# An antibody against a Listeriaceae universal stress protein

The binder, an antibody Fv, covers a patch of helix, strand and loop on a universal stress protein from Listeriaceae, where charged side chains surround a few hydrophobic ones. Every structure and binding effect here is predicted, not measured.

Target: MNQIFLASDGSPNALNATKEVIKLGAGFSEMQVTVITVIDTSEIKSAALDLKLDKDLLRLKHLKKIENTLGLLREADISHQVEILQGDPAERISQYISEHPADMLVLGSRGLNTIQEIVLGSVSHKLIKQADCPVLVVKR

Starting binder: VH: EVKLVESGGDLVKPGGSLKLSCAASGFTFSSYTMSWVRQTPDKRLEWVATIYKGGGIIYYPDSVKGRFTISRDNAKNTLYLQIDSLKSEDTAIYFCARLEGGTVMAYWGQGTSVTVSS VL: DIVMTQSPATLSVTPGDRVSLSCRASQTIINLVHWYQQKSHESPRLLIKFANTLESGIPSRFSGSGSGSDFTLSINSVEPEDVGVYYCQNDFNQRFTFGGGTKLEIK

The predicted pose of the binder on its target:
């Protein structure tokens, strides 16, 4: 088990998923983690309507949201990198997985907002159906 | 006392190859991520390779990818850098560094000098 | 890759002066910046990690600040032994890049 994708929006459930990935690392000596976060299409559209689309501010906002995820991985001495995607979360994550091999995708059961109902909605169903790898959904 | 001692720097011709070594002592070598960083004559610092403690996770910048190979022998407490297809821009002092938390270069060796000249 | 830009290139000061060295990242890197000192004929030495955390054994006259893309190394009261070159380093996504350095001199 060498490559883990961890979808995170920085929510408490995403932090629980991060902790589970760290536990997996105790059983796999050379594990790498790609932390995937998505800037939602609605957020991009809203910023453009305000006539103040600042990609650096959106980037900073999302990096700050996952700062605790990254901190936990660093404290556990787990090799990791961040991928910041833009668009529909389910579609962009599915596309990324299809383009990049992984041993497992790890998700939290729910995100910060109700739009990202990965466990309960079409987003999670699409990811489970389309991923070419095992999917681990961490509930708590 | 943490000690890192680089060796193997030399005067070489373009297109040649060179293997650098870094002997580690004073700590458990196999528990630490290690990097090579070079300092060019204009005093710029450039990271050139990282290898994680187990030896299977490796990173390179694009500028050296395909020509540089980092490796380690945890039984001999030694870090290596193989440099192939040497170019004039590879002229530098090469340092090995021990990383804290996989990212922070907390300890550095004294460096070994590589000169690439016709 | 993320470009780290340091200013000024050279800073000439009198002992006792308070100084600030600037480092700017071409992209936001949160607090993932580290500062090093290199004295003449020596290897670099870690001073500050994660923008503002002082490394053990480093004098308290050194401090770091900043978040996002703009970072500052401060020396509250410069001492003669502080002569050297100071580098900032980005550690985002394990693709480490260094600034061009700021040379600190005593008049």
């Amino acid at each position: 088990m060498n490559q883990i994708f961890l979808a995170s929006d920085g929510s408490p459930n995403a932090l629980n998923a991060t902790k589970e990935v760290i536990k997996l690392g105790a059983g796999f000596s050379e594990m790498q983690v790609t932390v995937i976060t998505v800037i939602d299409t609605s957020e991009i559209k809203s910023a453009a309507l305000d006539l103040k689309l600042d990609k650096d501010l959106l980037r900073l906002k999302h990096l700050k949201k996952i700062e605790n995820t990254l901190g936990l991985l660093r404290e556990a001495d787990i090799s990791h990198q961040v991928e910041i995607l833009q668009g529909d979360p389910a579609e962009r994550i599915s596309q990324y997985i299809s383009e990049h091999p992984a041993d497992m995708l790890v998700l939290g059961s729910r995100g910060l907002n109700t739009i990202q109902e990965i466990v309960l909605g079409s987003v999670s169903h699409k990811l489970i159906k389309q991923a070419d790898c095992p999917v681990l959904v961490v509930k708590r | 006392e943490v000690k890192l001692v680089e060796s193997g720097g030399d005067l070489v011709k373009p297109g040649g190859s060179l293997k650098l070594s870094c002997a580690a002592s004073g700590f458990t070598f196999s528990s630490y991520t290690m990097s090579w960083v070079r300092q060019t004559p204009d005093k710029r610092l450039e990271w050139v390779a990282t290898i994680y403690k187990g030896g299977g996770i490796i990173y390179y910048p694009d500028s050296v990818k395909g020509r540089f190979t980092i490796s380690r022998d945890n039984a001999k407490n030694t870090l290596y850098l193989q440099i192939d297809s040497l170019k004039s821009e590879d002229t530098a002092i090469y340092f090995c560094a021990r990383l804290e938390g996989g990212t922070v270069m907390a300890y550095w060796g004294q460096g070994t000098s590589v000169t690439v000249s016709s | 890759d993320i470009v780290m830009t340091q200013s000024p290139a050279t800073l000439s000061v009198t002992p006792g002066d308070r100084v600030s060295l600037s480092c700017r990242a071409s992209q936001t890197i949160i607090n993932l910046v580290h500062w090093y000192q290199q004295k003449s004929h020596e290897s670099p030495r870690l001073l500050i990690k994660f923008a503002n955390t002082l490394e053990s054994g480093i004098p308290s006259r050194f401090s770091g600040s900043g978040s996002g893309s703009d970072f500052t190394l401060s020396i509250n009261s410069v001492e003669p032994e502080d002569v050297g070159v100071y580098y900032c380093q980005n550690d985002f996504n394990q693709r480490f890049t260094f600034g061009g350095g700021t040379k600190l001199e005593i008049k």

H: and L: mark the binder's heavy and light chains, and unprefixed residues belong to the target. Numbering is sequential along each chain. Each variant is built on and compared with the template, the best design so far.

## The CDR-H3 edge

Problem: What does H:T103I + H:V104I do?

Solution: It ranks far lower. H:T103 only grazes R74 and H:V104 has no stable contact. The variant cannot be placed reliably on the target, and these sparse contacts do not explain why.

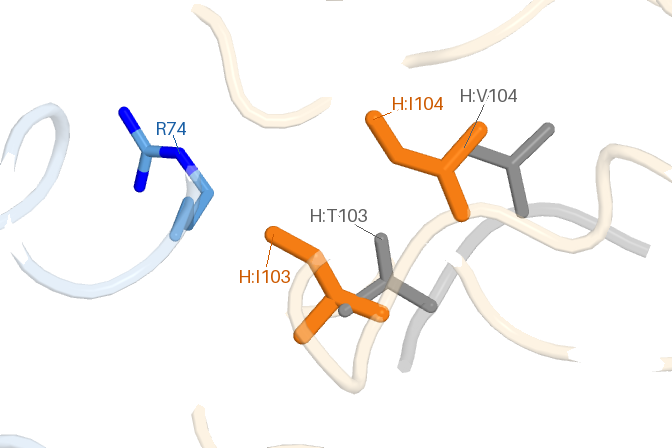
H:T103I + H:V104I near R74, with old side chains gray, new ones orange and target residues blue. Each close-up shows one of several predicted models, with close polar atoms joined by dashes; the text counts only contacts that most of the models share.

Problem: How does H:G101K + H:T103K fare?

Solution: It is predicted to boost binding and becomes the template. Both positions previously just brushed the target. Now H:K101 lies against E75 and D77, forming a salt bridge with E75, while H:K103 rests on R74. L:D91 also gains a salt bridge to R74. Long, positive side chains plausibly suit this acidic edge, though neither lysine is tested alone.

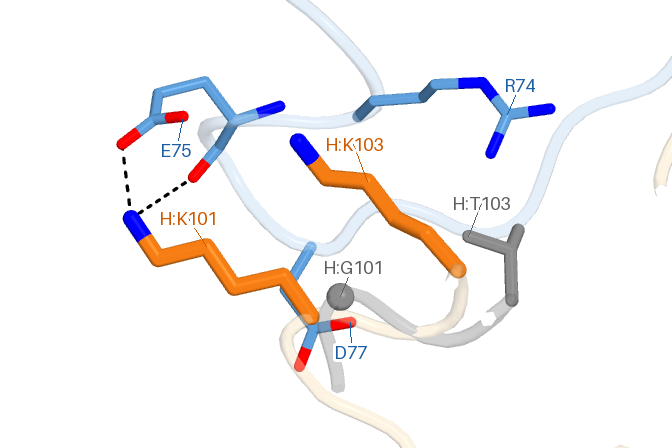
H:G101K + H:T103K with R74, E75 and D77.

Problem: What follows from H:K101Y + L:N31R + L:F92L?

Solution: A large predicted loss, with no dependable binding geometry. Tyrosine cannot keep the E75 salt bridge, and leucine shrinks the side chain covering R59, L63 and V82. Either could matter, as could the arginine near E67.

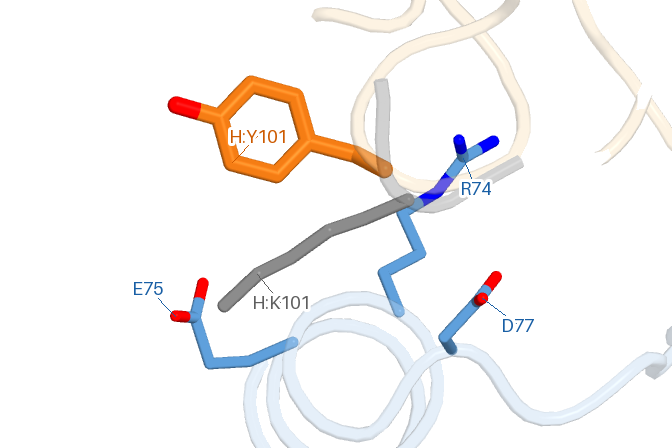
H:K101Y laid onto the template's pose, with R74, E75 and D77.

Problem: What about H:K101L + H:K103I?

Solution: It scores far below the template and finds no convincing placement. The lysines contacted R74, E75 and D77, and shorter hydrocarbon side chains probably match that charged surface poorly.

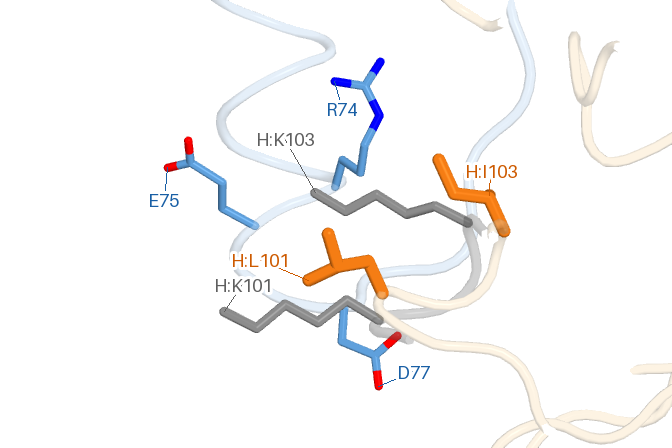
H:K101L + H:K103I beside R74, E75 and D77.

## CDR-H2 and the light-chain loops

Problem: How does H:I57R + L:N31R compare?

Solution: It ranks lower. H:I57 lay against E30, Q32 and S79. Arginine hydrogen-bonds to the N2 and E30 backbones but keeps only the Q32 packing, and H:Y59 loses its bond to Q32. L:R31 makes no lasting contact. Neither new charge finds a salt bridge, which may leave the lost contacts uncompensated.

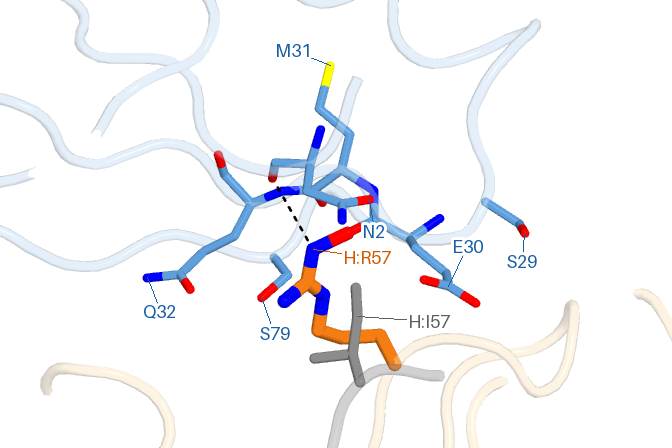
H:I57R with N2, E30, Q32 and S79.

Problem: What is the effect of H:T33P + L:N93I + L:Q94L?

Solution: It is predicted to be severely damaging, leaving the complex uncertain. L:N93 hydrogen-bonded to the V82 backbone, and L:Q94 to S79 and the H80 backbone. Hydrocarbon side chains cannot make such bonds, a likely cost, although proline may also disturb CDR-H1.

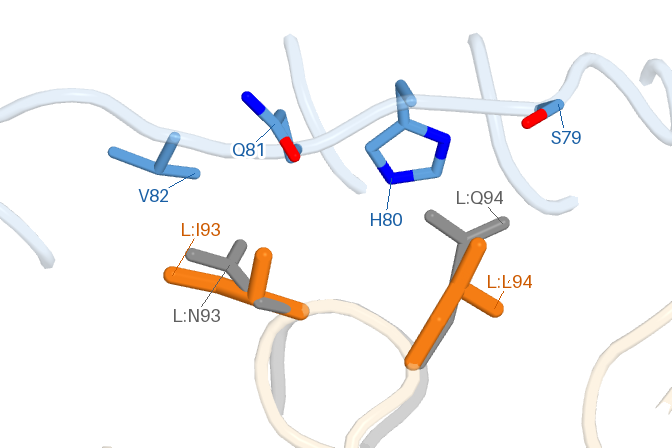
L:N93I + L:Q94L laid onto the template's pose, with S79, H80, Q81 and V82.

Problem: Where does H:Y52R + L:Q27L rank?

Solution: Higher, making it the new template. Like the tyrosine, H:R52 sits against S79, but it adds a salt bridge and a hydrogen bond to D77, the latter to its backbone. L:L27 gives up a hydrogen bond to R59 while still touching it. Charge pairing with D77 is the likelier source of the gain.

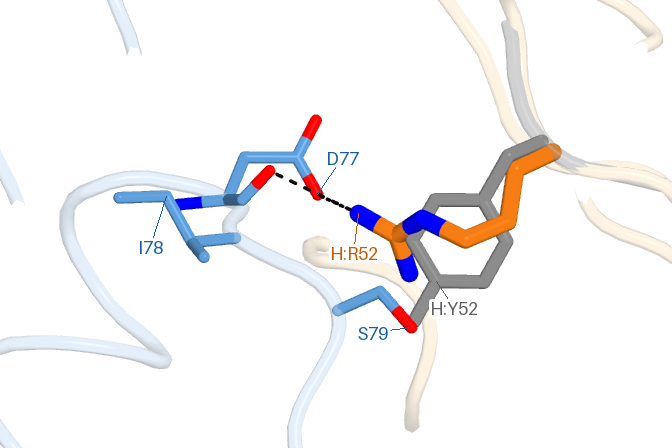
H:Y52R with D77, I78 and S79.

Problem: What does L:T28R + L:F92Y bring?

Solution: It is predicted to diminish binding. L:R28 gains a salt bridge to D56, and L:Y92 hydrogen-bonds to R59. However, both positions stop packing against R59, position 92 loses V82, and H:K101 loses its packing on E75. Close nonpolar contact may be worth more here than extra polar bonds.

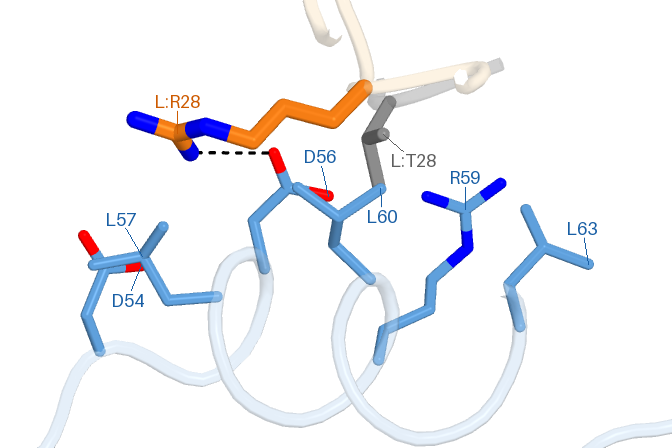
L:T28R with D56, L57, R59 and L60.

Problem: How does H:R52Y + L:L27Q + L:F96Y do?

Solution: It scores below the template. The reversions restore the hydrogen bond to R59 but remove the bonds to D77. Position L:96 has no stable contact either way, so the result again suggests that engaging D77 matters.

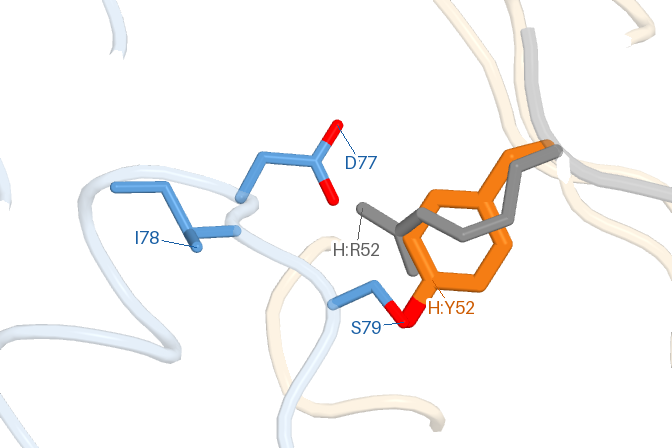
H:R52Y with D77, I78 and S79.

## The helical face and neighboring strand

Problem: What happens with L:I30Y + L:N93Y?

Solution: It ranks far lower, with no reliable fit. L:I30 lay against L63 and E67, while L:N93 touched Q81 and bonded to the V82 backbone. Aromatic rings may be too bulky at one or both positions.

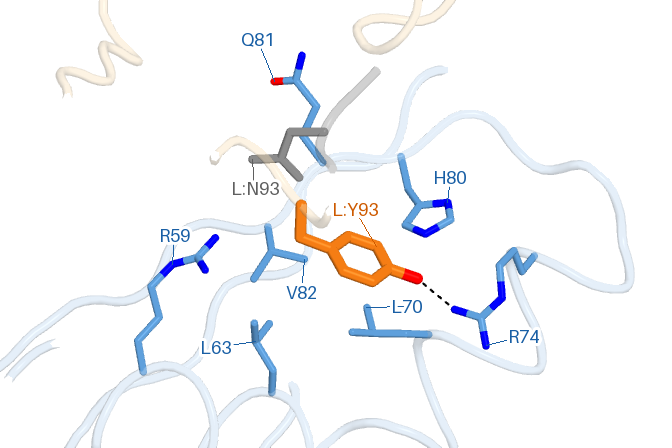
L:N93Y with H80, Q81 and V82.

Problem: And L:T28N + L:F50L + L:N93Y?

Solution: This is a large predicted loss, and its placement is unresolved. The mutations alter residues that touched R59 and L60, R74, and Q81 and V82, respectively. Replacing L:N93 is a recurring suspect, though it is never tested alone.

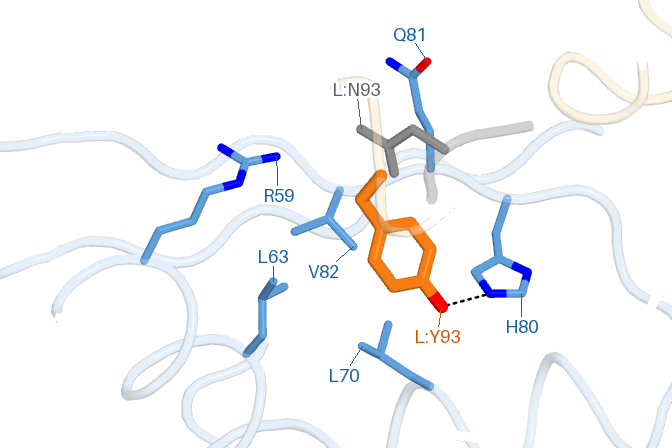
L:N93Y with L63, H80, Q81 and V82.

Problem: What comes of H:G54P + L:T28I + L:F50L?

Solution: It is predicted to be advantageous and becomes the template. L:I28 keeps the backbone hydrogen bond to R59 and extends the packing from R59 and L60 to D56. H:P54 merely skims S29, and L:L50 mostly lets go of R74. Elsewhere, H:K103 gains a hydrogen bond to H80 and H:K53 settles against D77, while H:I57 loses its bond to E30. Isoleucine's larger nonpolar surface may help, but the credit cannot be divided.

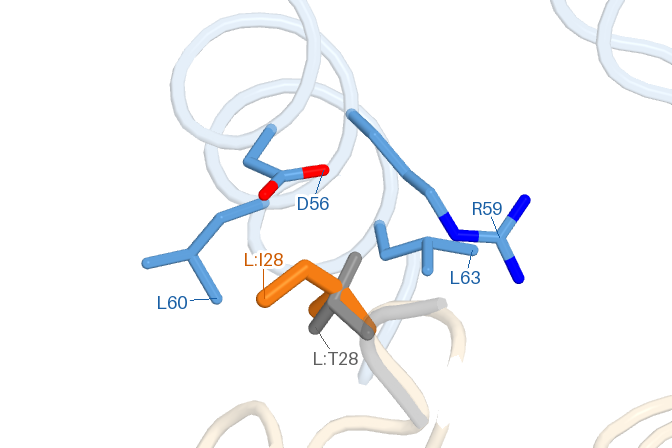
L:T28I with D56, R59, L60 and L63.

## R74 and the flanks of the site

Problem: How does L:H34Y + L:D91R rank?

Solution: Far lower, with no trustworthy arrangement of the complex. L:H34 hardly reached R74, but L:D91 formed a salt bridge with it. Reversing that charge probably turns attraction into repulsion.

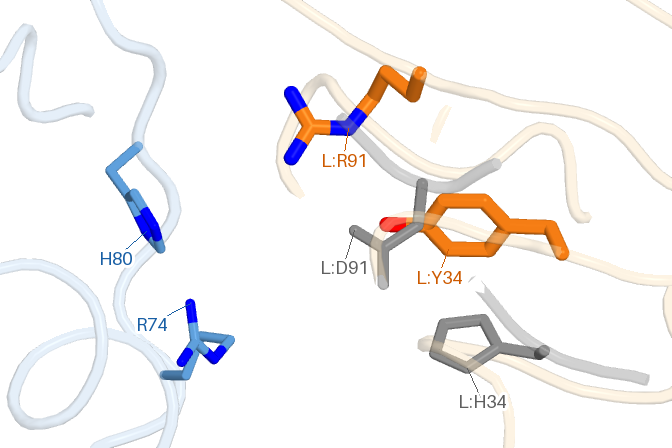
L:H34Y + L:D91R with R74 and H80.

Problem: What does H:I57P + L:L32R change?

Solution: It scores below the template. Proline keeps the E30 and Q32 contacts and adds S79. L:R32 presses a positive charge against R74, which leucine only grazed, while H:K103 loses R74 and H:K101 its packing on E75. The arginine may be displacing CDR-H3.

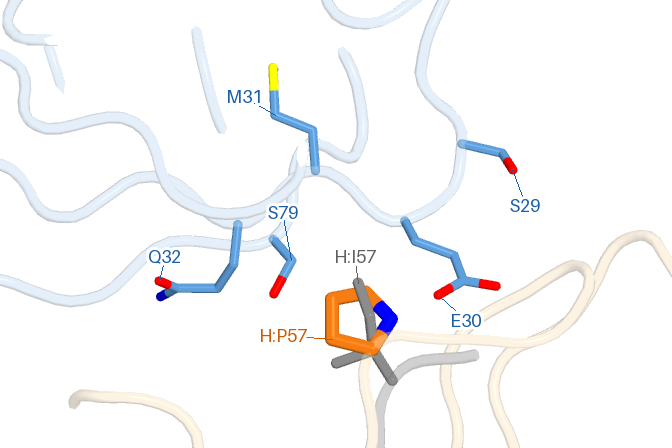
H:I57P with E30, Q32 and S79.

Problem: What results from H:I57Y + L:D91S?

Solution: It is predicted to diminish binding sharply, and no clear binding mode emerges. Serine cannot supply the charge that paired with R74, and tyrosine may crowd E30 and Q32, where isoleucine sat.

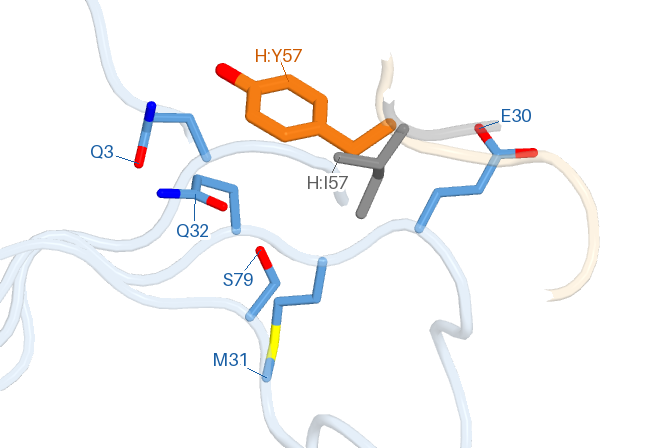
H:I57Y with E30, Q32 and S79.

Problem: How does H:Y59L + L:I28V compare?

Solution: It is predicted to be tolerated, ranking about level, so the template stays. Valine preserves isoleucine's contacts with D56, R59 and L60. Leucine loses the hydrogen bond to S79, while the H:G102 backbone gains one to D77, perhaps offsetting it.

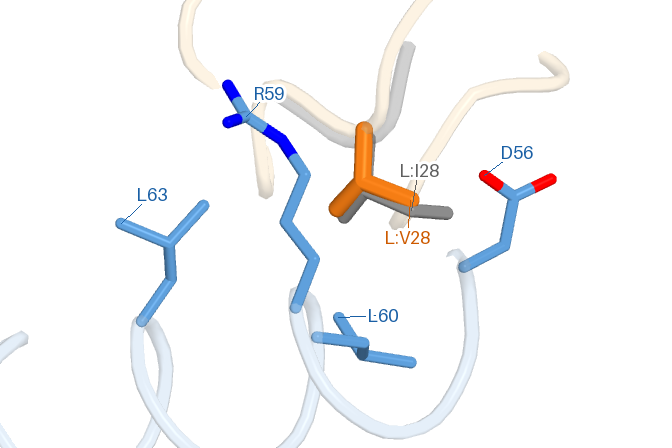
L:I28V with D56, R59, L60 and L63.

## The whole interface

The best design carries H:Y52R + H:G54P + H:G101K + H:T103K + L:Q27L + L:T28I + L:F50L. It ranks far higher than the start, with a confidently predicted interface.

Final binder: VH: EVKLVESGGDLVKPGGSLKLSCAASGFTFSSYTMSWVRQTPDKRLEWVATIRKPGGIIYYPDSVKGRFTISRDNAKNTLYLQIDSLKSEDTAIYFCARLEKGKVMAYWGQGTSVTVSS VL: DIVMTQSPATLSVTPGDRVSLSCRASLIIINLVHWYQQKSHESPRLLIKLANTLESGIPSRFSGSGSGSDFTLSINSVEPEDVGVYYCQNDFNQRFTFGGGTKLEIK

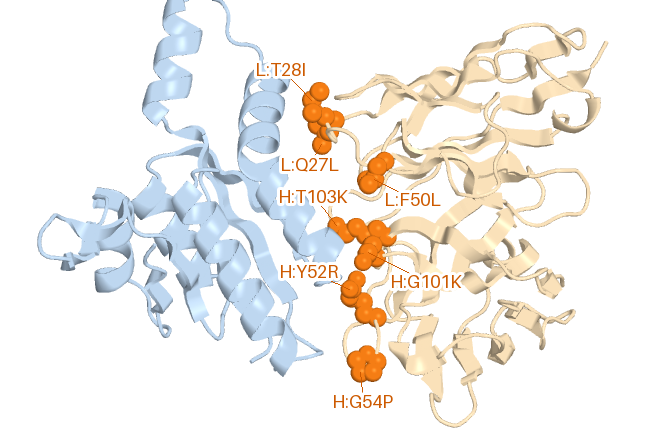
The final complex, with the target pale blue, the binder pale orange and side chains that differ from the start as orange spheres.

The predictions favor long, positive side chains along the E75 and D77 edge. H:R52 and H:K53 pair with D77, H:K101 ends up bonded to the E75 backbone, and H:K103 reaches H80 despite lying near the like charge of R74. R74 itself appears to want an acidic partner at L:91.

On the helical face from D56 to K64, the models favor nonpolar packing: leucine at L:27, isoleucine or valine at L:28, isoleucine at L:30 and phenylalanine at L:92. The stretch from S79 to V82 suits the hydrogen-bonding amides L:N93 and L:Q94, and isoleucine at H:57 covers E30 and Q32.

The predictions argue against hydrophobic replacements for the CDR-H3 lysines or those amides, against removing the L:D91 charge, and against arginine at L:32 beside R74. Since every variant combines mutations, these preferences for individual positions remain inferences.